Biochemist: The target is a GspH/FimT family pseudopilin from Pseudomonas aeruginosa: MRCCSTLAAKPCPRGARSAQALKDKDWGKGLSIGVLASGSIAAPLRKHDGFRAATLTAKEKSAVEHLTFTANGTLVPPTERTFAICQNGKTDGGRVLSISQAGRIQLEPSSKAPQSCY

The starting design is a 92-residue minibinder: LREPPILLGDPDDPDSGFLVILDDRLFAVERERDGDTLRRRIFNLDTLEPNDDLSRDELDFYRDLASRRSGRPVEPRIEDGRYVFTFRRRPQ

Modelled complex:
Amino acid sequence: MRCCSTLAAKPCPRGARSAQALKDKDWGKGLSIGVLASGSIAAPLRKHDGFRAATLTAKEKSAVEHLTFTANGTLVPPTERTFAICQNGKTDGGRVLSISQAGRIQLEPSSKAPQSCY
Amino acid sequence: LREPPILLGDPDDPDSGFLVILDDRLFAVERERDGDTLRRRIFNLDTLEPNDDLSRDELDFYRDLASRRSGRPVEPRIEDGRYVFTFRRRPQ
Repeated sequence: MRCCSTLAAKPCPRGARSAQALKDKDWGKGLSIGVLASGSIAAPLRKHDGFRAATLTAKEKSAVEHLTFTANGTLVPPTERTFAICQNGKTDGGRVLSISQAGRIQLEPSSKAPQSCY
Repeated sequence: LREPPILLGDPDDPDSGFLVILDDRLFAVERERDGDTLRRRIFNLDTLEPNDDLSRDELDFYRDLASRRSGRPVEPRIEDGRYVFTFRRRPQ
């Protein structure tokens, strides 16, 4: 994870960083970013309050509530993560966001709607 | 921007997209690489809307990010309702 005080700031080398879904394993209801210890992020570096539209959800296929990245940006464990972003619990009009085990992020086109909202 | 950007993933990795929080908005930045040519497609995740409504500060962030990698100014194009920055990496 990079030090983000400015866009061009040099990286501040740090250990692994994590993101945690704040409520219901639904990443659309908010998340925090920081160092995961004992199952939680006690002093987050940043919070995001989630989607502005209350009808949107973002759930991961395996119901993960934490994502951990090494200093090199790879996932721990090194397992692909798949998120369904759905509206009103429906797959129609939704999006799939995937994160590869290498930490590569891909947002599938609208023609490839989620198969489940999980 | 009122707060420092938060990036998840490495924007300097030529083979990786990244997520970014700019103030209260969440974006996914997809990346395609063809040799030294990079494309960054910006997707607003907060509303699933096309990102043709990026603020001046948000555009400046993405413009500066691409320009630093390119070594020259990079201006976006809009493709399918999304901002796309296309540039060649500066040789190193």

How does it sit?

Structural biologist: Every complex here is a computed model, and every binding outcome a prediction. Binder Ile6 rests on target Ile33 and Arg46, while binder Ile21 and Leu26 meet target His48. Binder Leu19, Phe43 and Leu48 cover hydrophobic target residues, including Ile105, Leu107 and Ile85.

Biochemist: What do P5L and G17W do to the binder?

Structural biologist: Predicted affinity decreases sharply, and no reliable pose emerges. Binder Gly17 grazes target Gly103, Arg104 and Ile105, where tryptophan may not fit, though P5L could also be responsible.

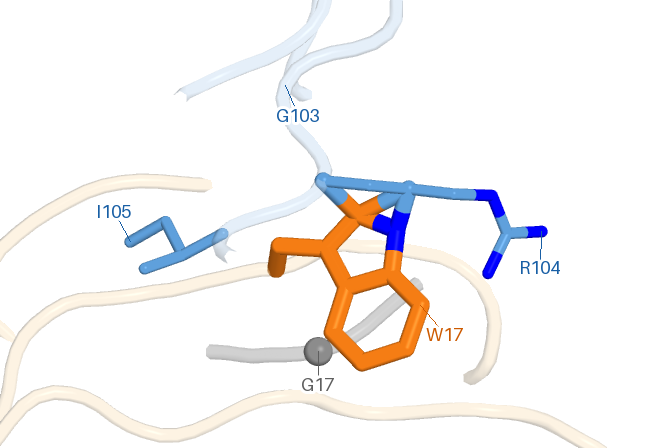
G17W beside target Gly103, Arg104 and Ile105, with the old side chain gray, the new one orange and target residues blue. These views use one predicted model apiece and draw its polar contacts as dashes; the text goes by what most predictions agree on, which may be fewer bonds.

Biochemist: And L8M?

Structural biologist: Predicted binding is essentially unchanged. Methionine settles against target Phe69, which leucine only brushes, but this hydrophobic exchange brings no evident gain and isn't kept.

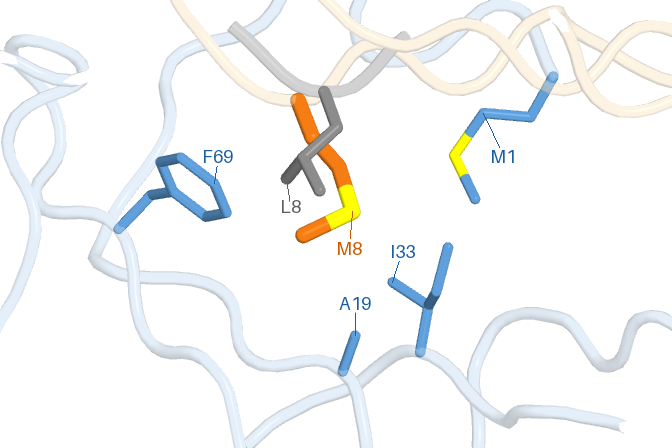
L8M with target Ile33 and Phe69.

Biochemist: What about A28P with R82V?

Structural biologist: The predicted effect is strongly negative, leaving the binder's placement uncertain. Removing binder Arg82 should ease repulsion from target Arg95, but proline may disrupt the binder strand near target Leu97.

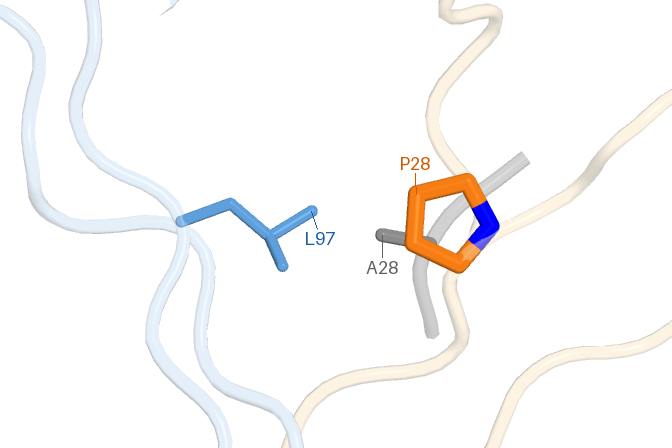
A28P near target Leu97.

Biochemist: How does F61G fare?

Structural biologist: It is predicted to diminish binding greatly, with no dependable pose. Binder Phe61 leans on target Leu7; glycine removes that ring and may also loosen the binder's helix.

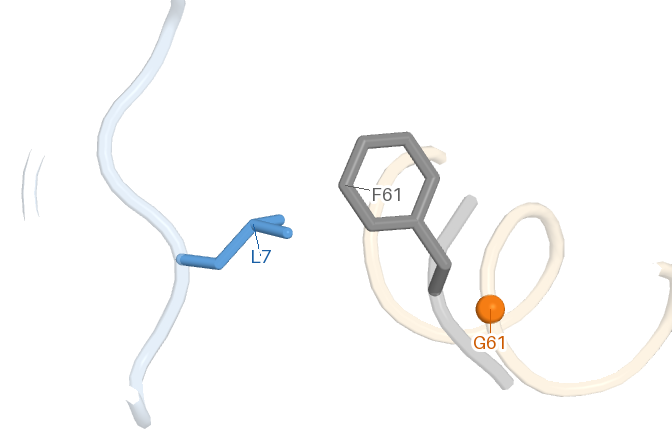
F61G beside target Leu7.

Biochemist: And D12E with D46E?

Structural biologist: Predicted affinity holds about level. Binder residue 46 trades a hydrogen bond to target His48 for contact with Phe51 and a salt bridge to Arg52, perhaps an even exchange. Binder residue 12 has no lasting contact either way.

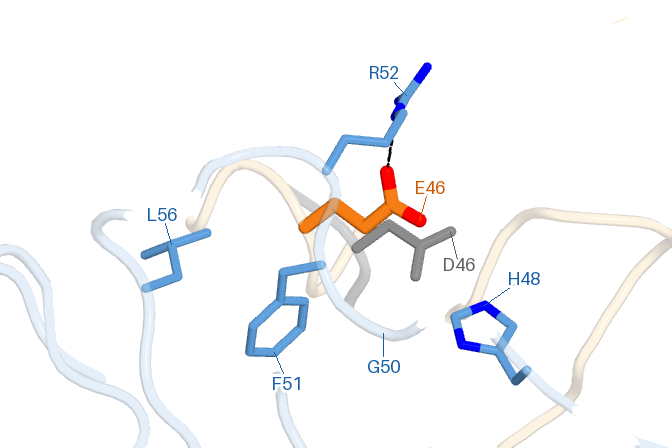
D46E among target His48, Phe51 and Arg52.

Biochemist: What happens with L7M and G17A?

Structural biologist: Predicted binding is improved, and this variant becomes the parent sequence. Binder residue 7 exchanges contact with target Cys4 for a backbone hydrogen bond to target Leu7. Binder Ala17 nestles against target Ile105 and bonds to its backbone, where glycine hardly touched. Backbone pairing plausibly helps, though neither mutation can be credited alone.

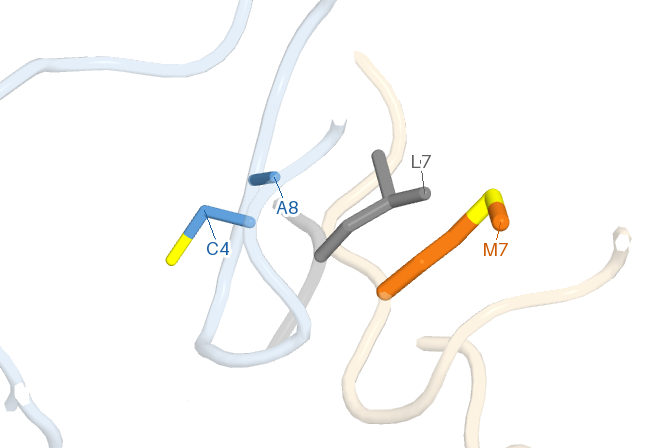
L7M near target Cys4 and Ala8.

Biochemist: From there, L8R and F18Y?

Structural biologist: Predicted affinity decreases steeply, and the complex becomes ill-defined. Binder Leu8 lies against target Thr6, Phe69 and Ile105, a largely nonpolar patch that probably disfavors arginine. Binder Phe18 only skims target Ile105, and its part is unclear.

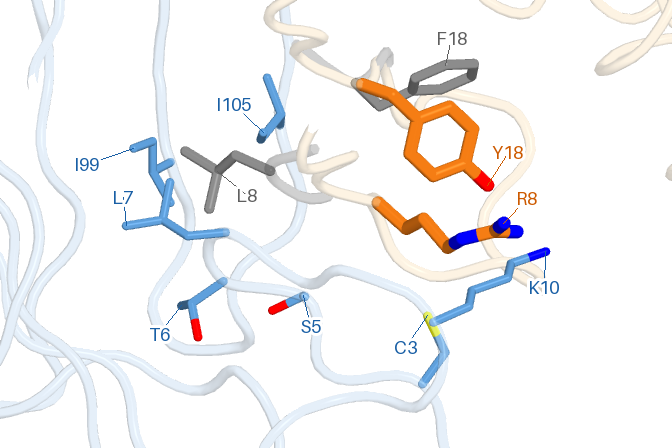
L8R and F18Y with target Thr6, Leu7 and Ile105.

Biochemist: What about L8V with L19Y?

Structural biologist: Predicted binding is greatly reduced, without a credible pose. Valine may be too short to fill binder Leu8's place, while tyrosine may crowd target Leu97, which binder Leu19 contacts.

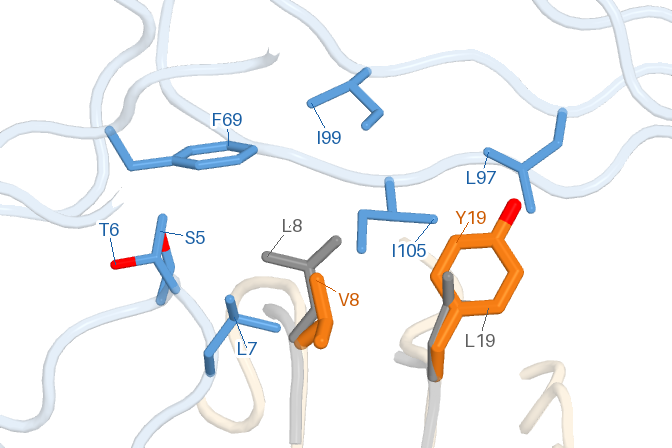
L8V and L19Y with target Phe69, Leu97 and Ile105.

Biochemist: And D15F with L45I?

Structural biologist: The predicted effect is severely negative, and no convincing pose remains. Binder Asp15 only grazes target Arg104, as binder Leu45 does target Phe51, Leu56 and Ile85, so the contacts don't explain the loss.

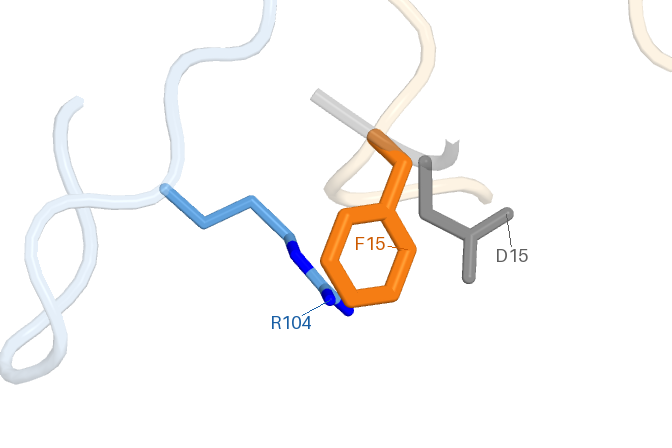
D15F beside target Arg104.

Biochemist: How about P5V and I21N?

Structural biologist: They are predicted to diminish binding substantially, leaving the pose unresolved. Binder Ile21 presses on target His48, and polar asparagine may cover that ring poorly. Binder Pro5 makes little contact, but its replacement could contribute.

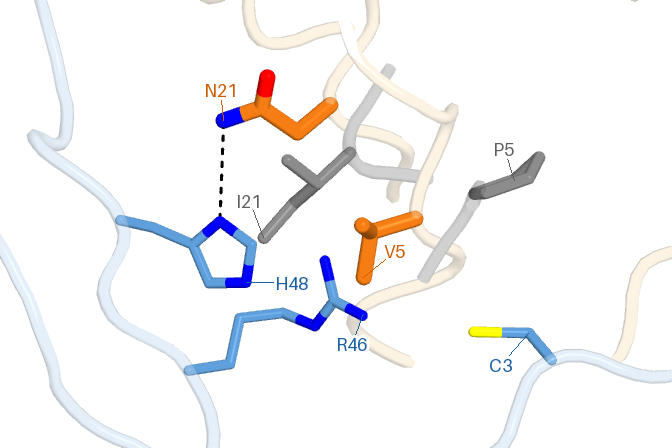
P5V and I21N with target Cys3, Arg46 and His48.

Biochemist: What do M7G and G9N do?

Structural biologist: Predicted affinity decreases drastically, with no trustworthy placement. Glycine may slacken the binder strand that pairs with target Leu7, or asparagine may not fit where binder Gly9 skirts target Ser5 and Ile105.

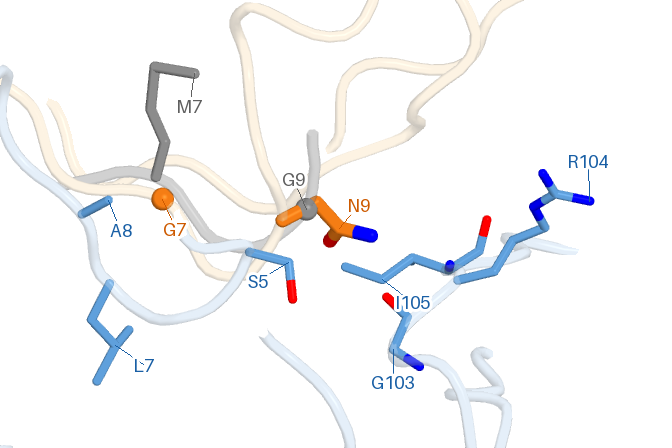
M7G and G9N near target Ser5, Leu7 and Ile105.

Biochemist: And D13A with S16Y?

Structural biologist: Predicted binding is much reduced, and the pose is uncertain. Alanine cannot keep binder Asp13's salt bridge to target Arg104. Tyrosine may also be too bulky where binder Ser16 touches that arginine and hydrogen-bonds to target Ile105's backbone.

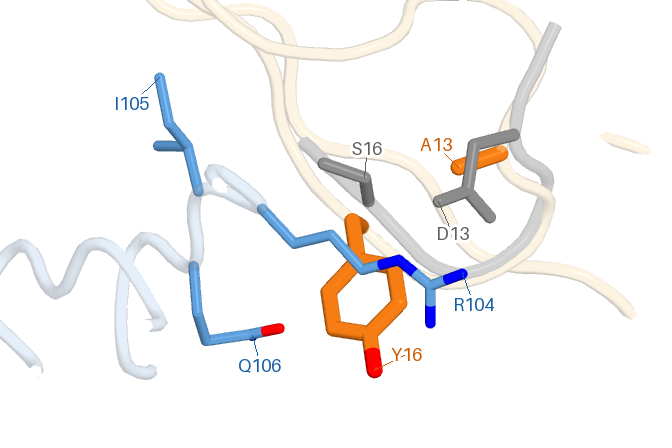
D13A and S16Y beside target Arg104, Ile105 and Gln106.

Biochemist: What about G9Y and A17G?

Structural biologist: The predicted effect is heavily negative, with no clear docking. Binder Ala17 loses the methyl that meets target Ile105. Since the starting design tolerates glycine there, crowding by binder Tyr9 seems the likelier cause.

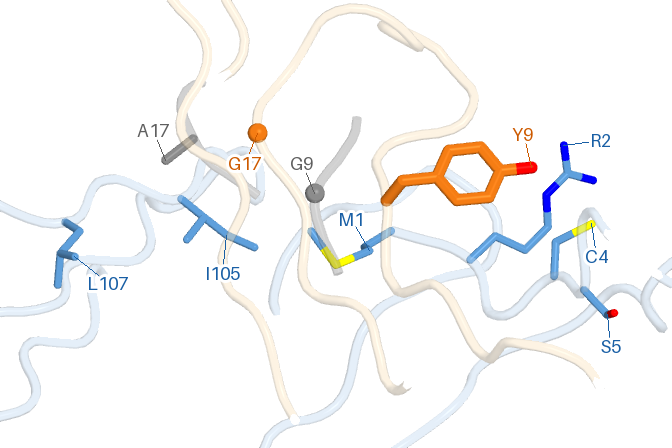
G9Y and A17G with target Ser5, Ile105 and Leu107.

Biochemist: And D10Y with D13N?

Structural biologist: Predicted affinity decreases greatly, and the binder finds no reliable position. Neutralizing binder Asp13 forfeits its salt bridge to target Arg104, a plausible cause. Binder Asp10 lacks a steady partner, though tyrosine there could matter too.

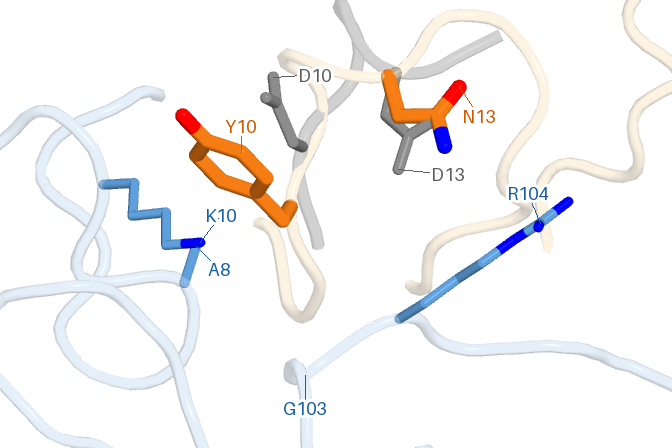
D10Y and D13N near target Gly103 and Arg104.

Biochemist: How do M7Y and S16M fare?

Structural biologist: Predicted binding is sharply reduced. Binder Met16 still touches target Arg104, but the mutated positions lose their hydrogen bonds to the backbones of target Leu7 and Ile105, suggesting those bonds matter. Binder Glu30 also leaves target Leu107.

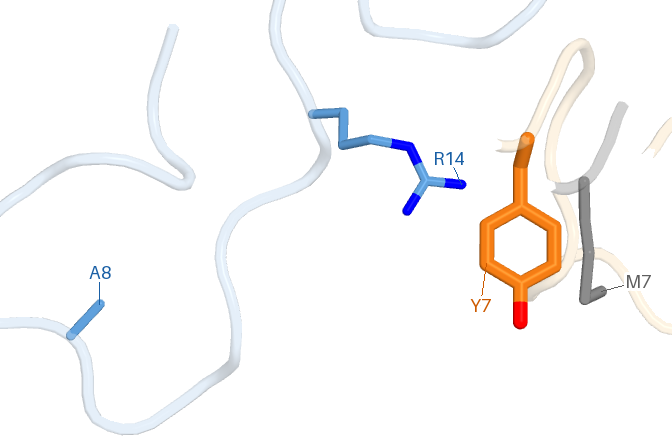
M7Y with target Ala8 and Arg14.

Biochemist: What does P5S do?

Structural biologist: It is predicted to boost binding and joins the parent sequence. Like the proline, the serine has little contact, but the pose shifts. Binder Ile6 reaches target Leu31, and binder Met7 meets target Thr6 and pairs with target Ser5's backbone, although binder Glu3 and Leu48 lose some packing. Removing proline may free the strand to pair more fully.

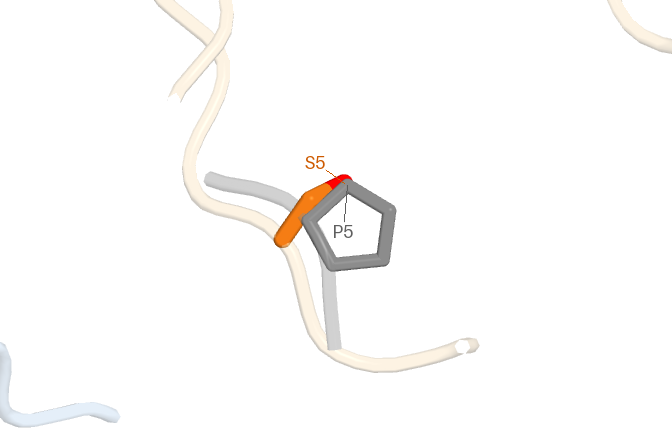
P5S, with no target residue close enough to draw.

Biochemist: And A28L with N44G?

Structural biologist: Predicted affinity increases, so both enter the parent sequence. Binder Leu28 sits against target Leu107, which alanine scarcely reached. Binder Phe43 joins it as binder Glu30 and Leu45 withdraw, and binder Leu19 and Leu45 gain target Ile105 and Ile85, respectively. Better hydrophobic coverage may explain this, although binder Gly44 could act without touching the target.

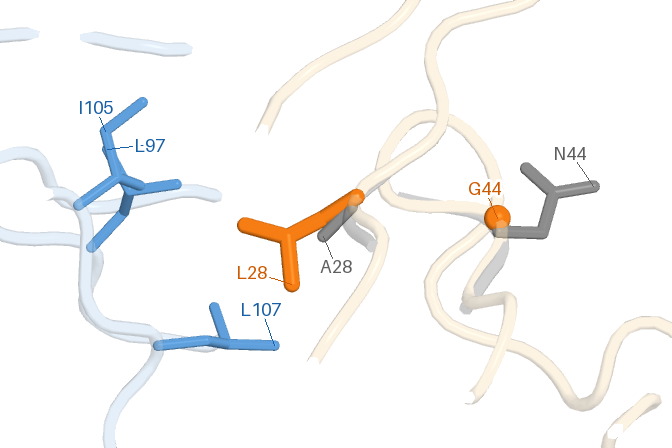
A28L and N44G with target Leu97, Ile105 and Leu107.

Biochemist: What about L8M with D10R?

Structural biologist: The predicted effect is negative. Binder Met8 keeps leucine's partners, and binder Arg10, unlike aspartate, engages target Ala102, Gly103 and Arg104. However, binder Met7 and Gly9 lose their backbone bonds to target Leu7, which may outweigh that gain.

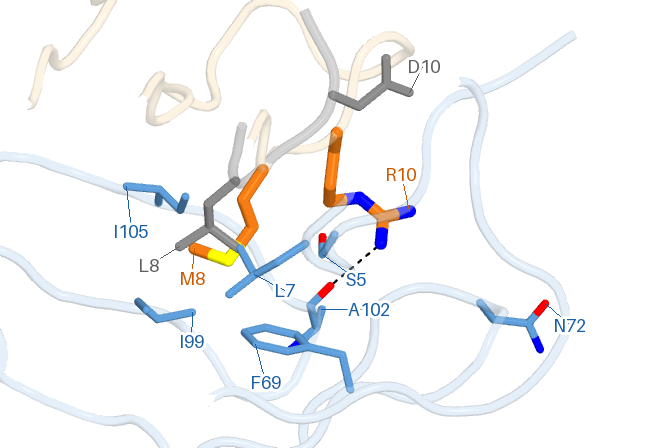
L8M and D10R among target Leu7, Phe69, Ala102 and Ile105.

Biochemist: And D10R with R40L?

Structural biologist: This pair is predicted to diminish binding greatly. Binder Arg10 gains hydrogen bonds to the backbones of target Asn72 and Ala102, but the pose shifts and binder Met7 unpairs from target Ser5 and Leu7. Binder residue 40 has no stable contact before or after. Both D10R variants lose strand pairing, implicating the arginine without isolating it.

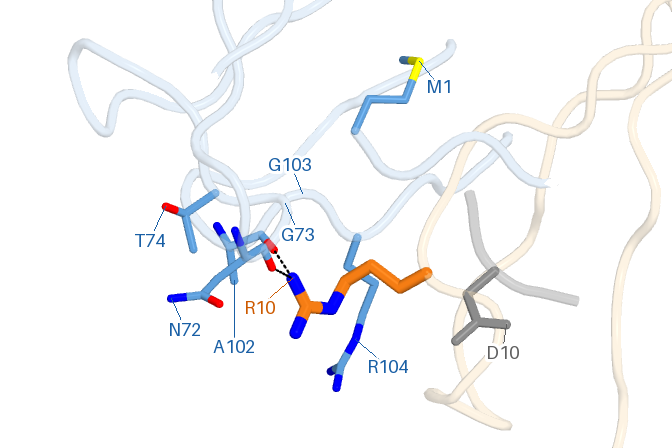
D10R near target Asn72, Ala102 and Gly103.

Biochemist: Which design comes out best overall?

Structural biologist: The one carrying P5S, L7M, G17A, A28L and N44G, with a confidently modeled interface and predicted binding greatly improved over the start: LREPSIMLGDPDDPDSAFLVILDDRLFLVERERDGDTLRRRIFGLDTLEPNDDLSRDELDFYRDLASRRSGRPVEPRIEDGRYVFTFRRRPQ

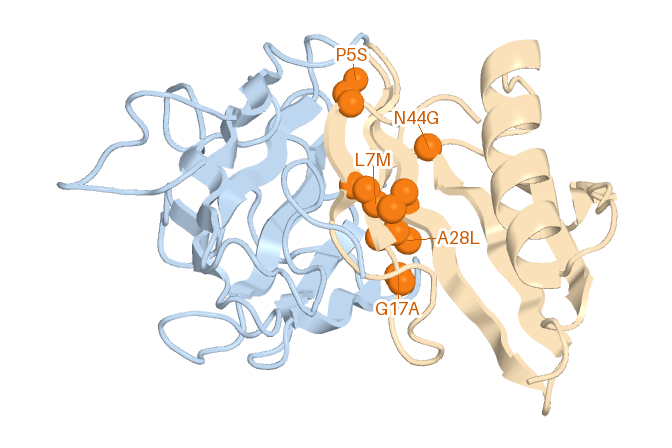
The final complex, with the target pale blue, the binder pale orange and side chains that differ from the start as orange spheres.

Biochemist: So what does this target want from a binder?

Structural biologist: The predictions favor backbone pairing in two places: binder Met7 and Gly9 along target Ser5 to Leu7, and binder Ala17 against target Ile105. Small residues appear to suit binder positions 5, 9, 16 and 17, here serine, glycine, serine and alanine.

They also favor hydrophobic side chains: leucine or methionine at binder position 8 for target Phe69, binder Leu19, Leu28 and Phe43 across target Leu97, Ile105 and Leu107, and binder Ile21 against target His48 and Phe51. Acidic binder Asp13 and Asp15 complement target Arg104.

The predictions argue against glycine in place of binder Phe61. More tentatively, since these mutations come in pairs, they disfavor charge at binder position 8, bulk at 9, 16 or 17, neutralizing 13, proline at 28, and arginine at 10, whose new contacts come with lost backbone pairing.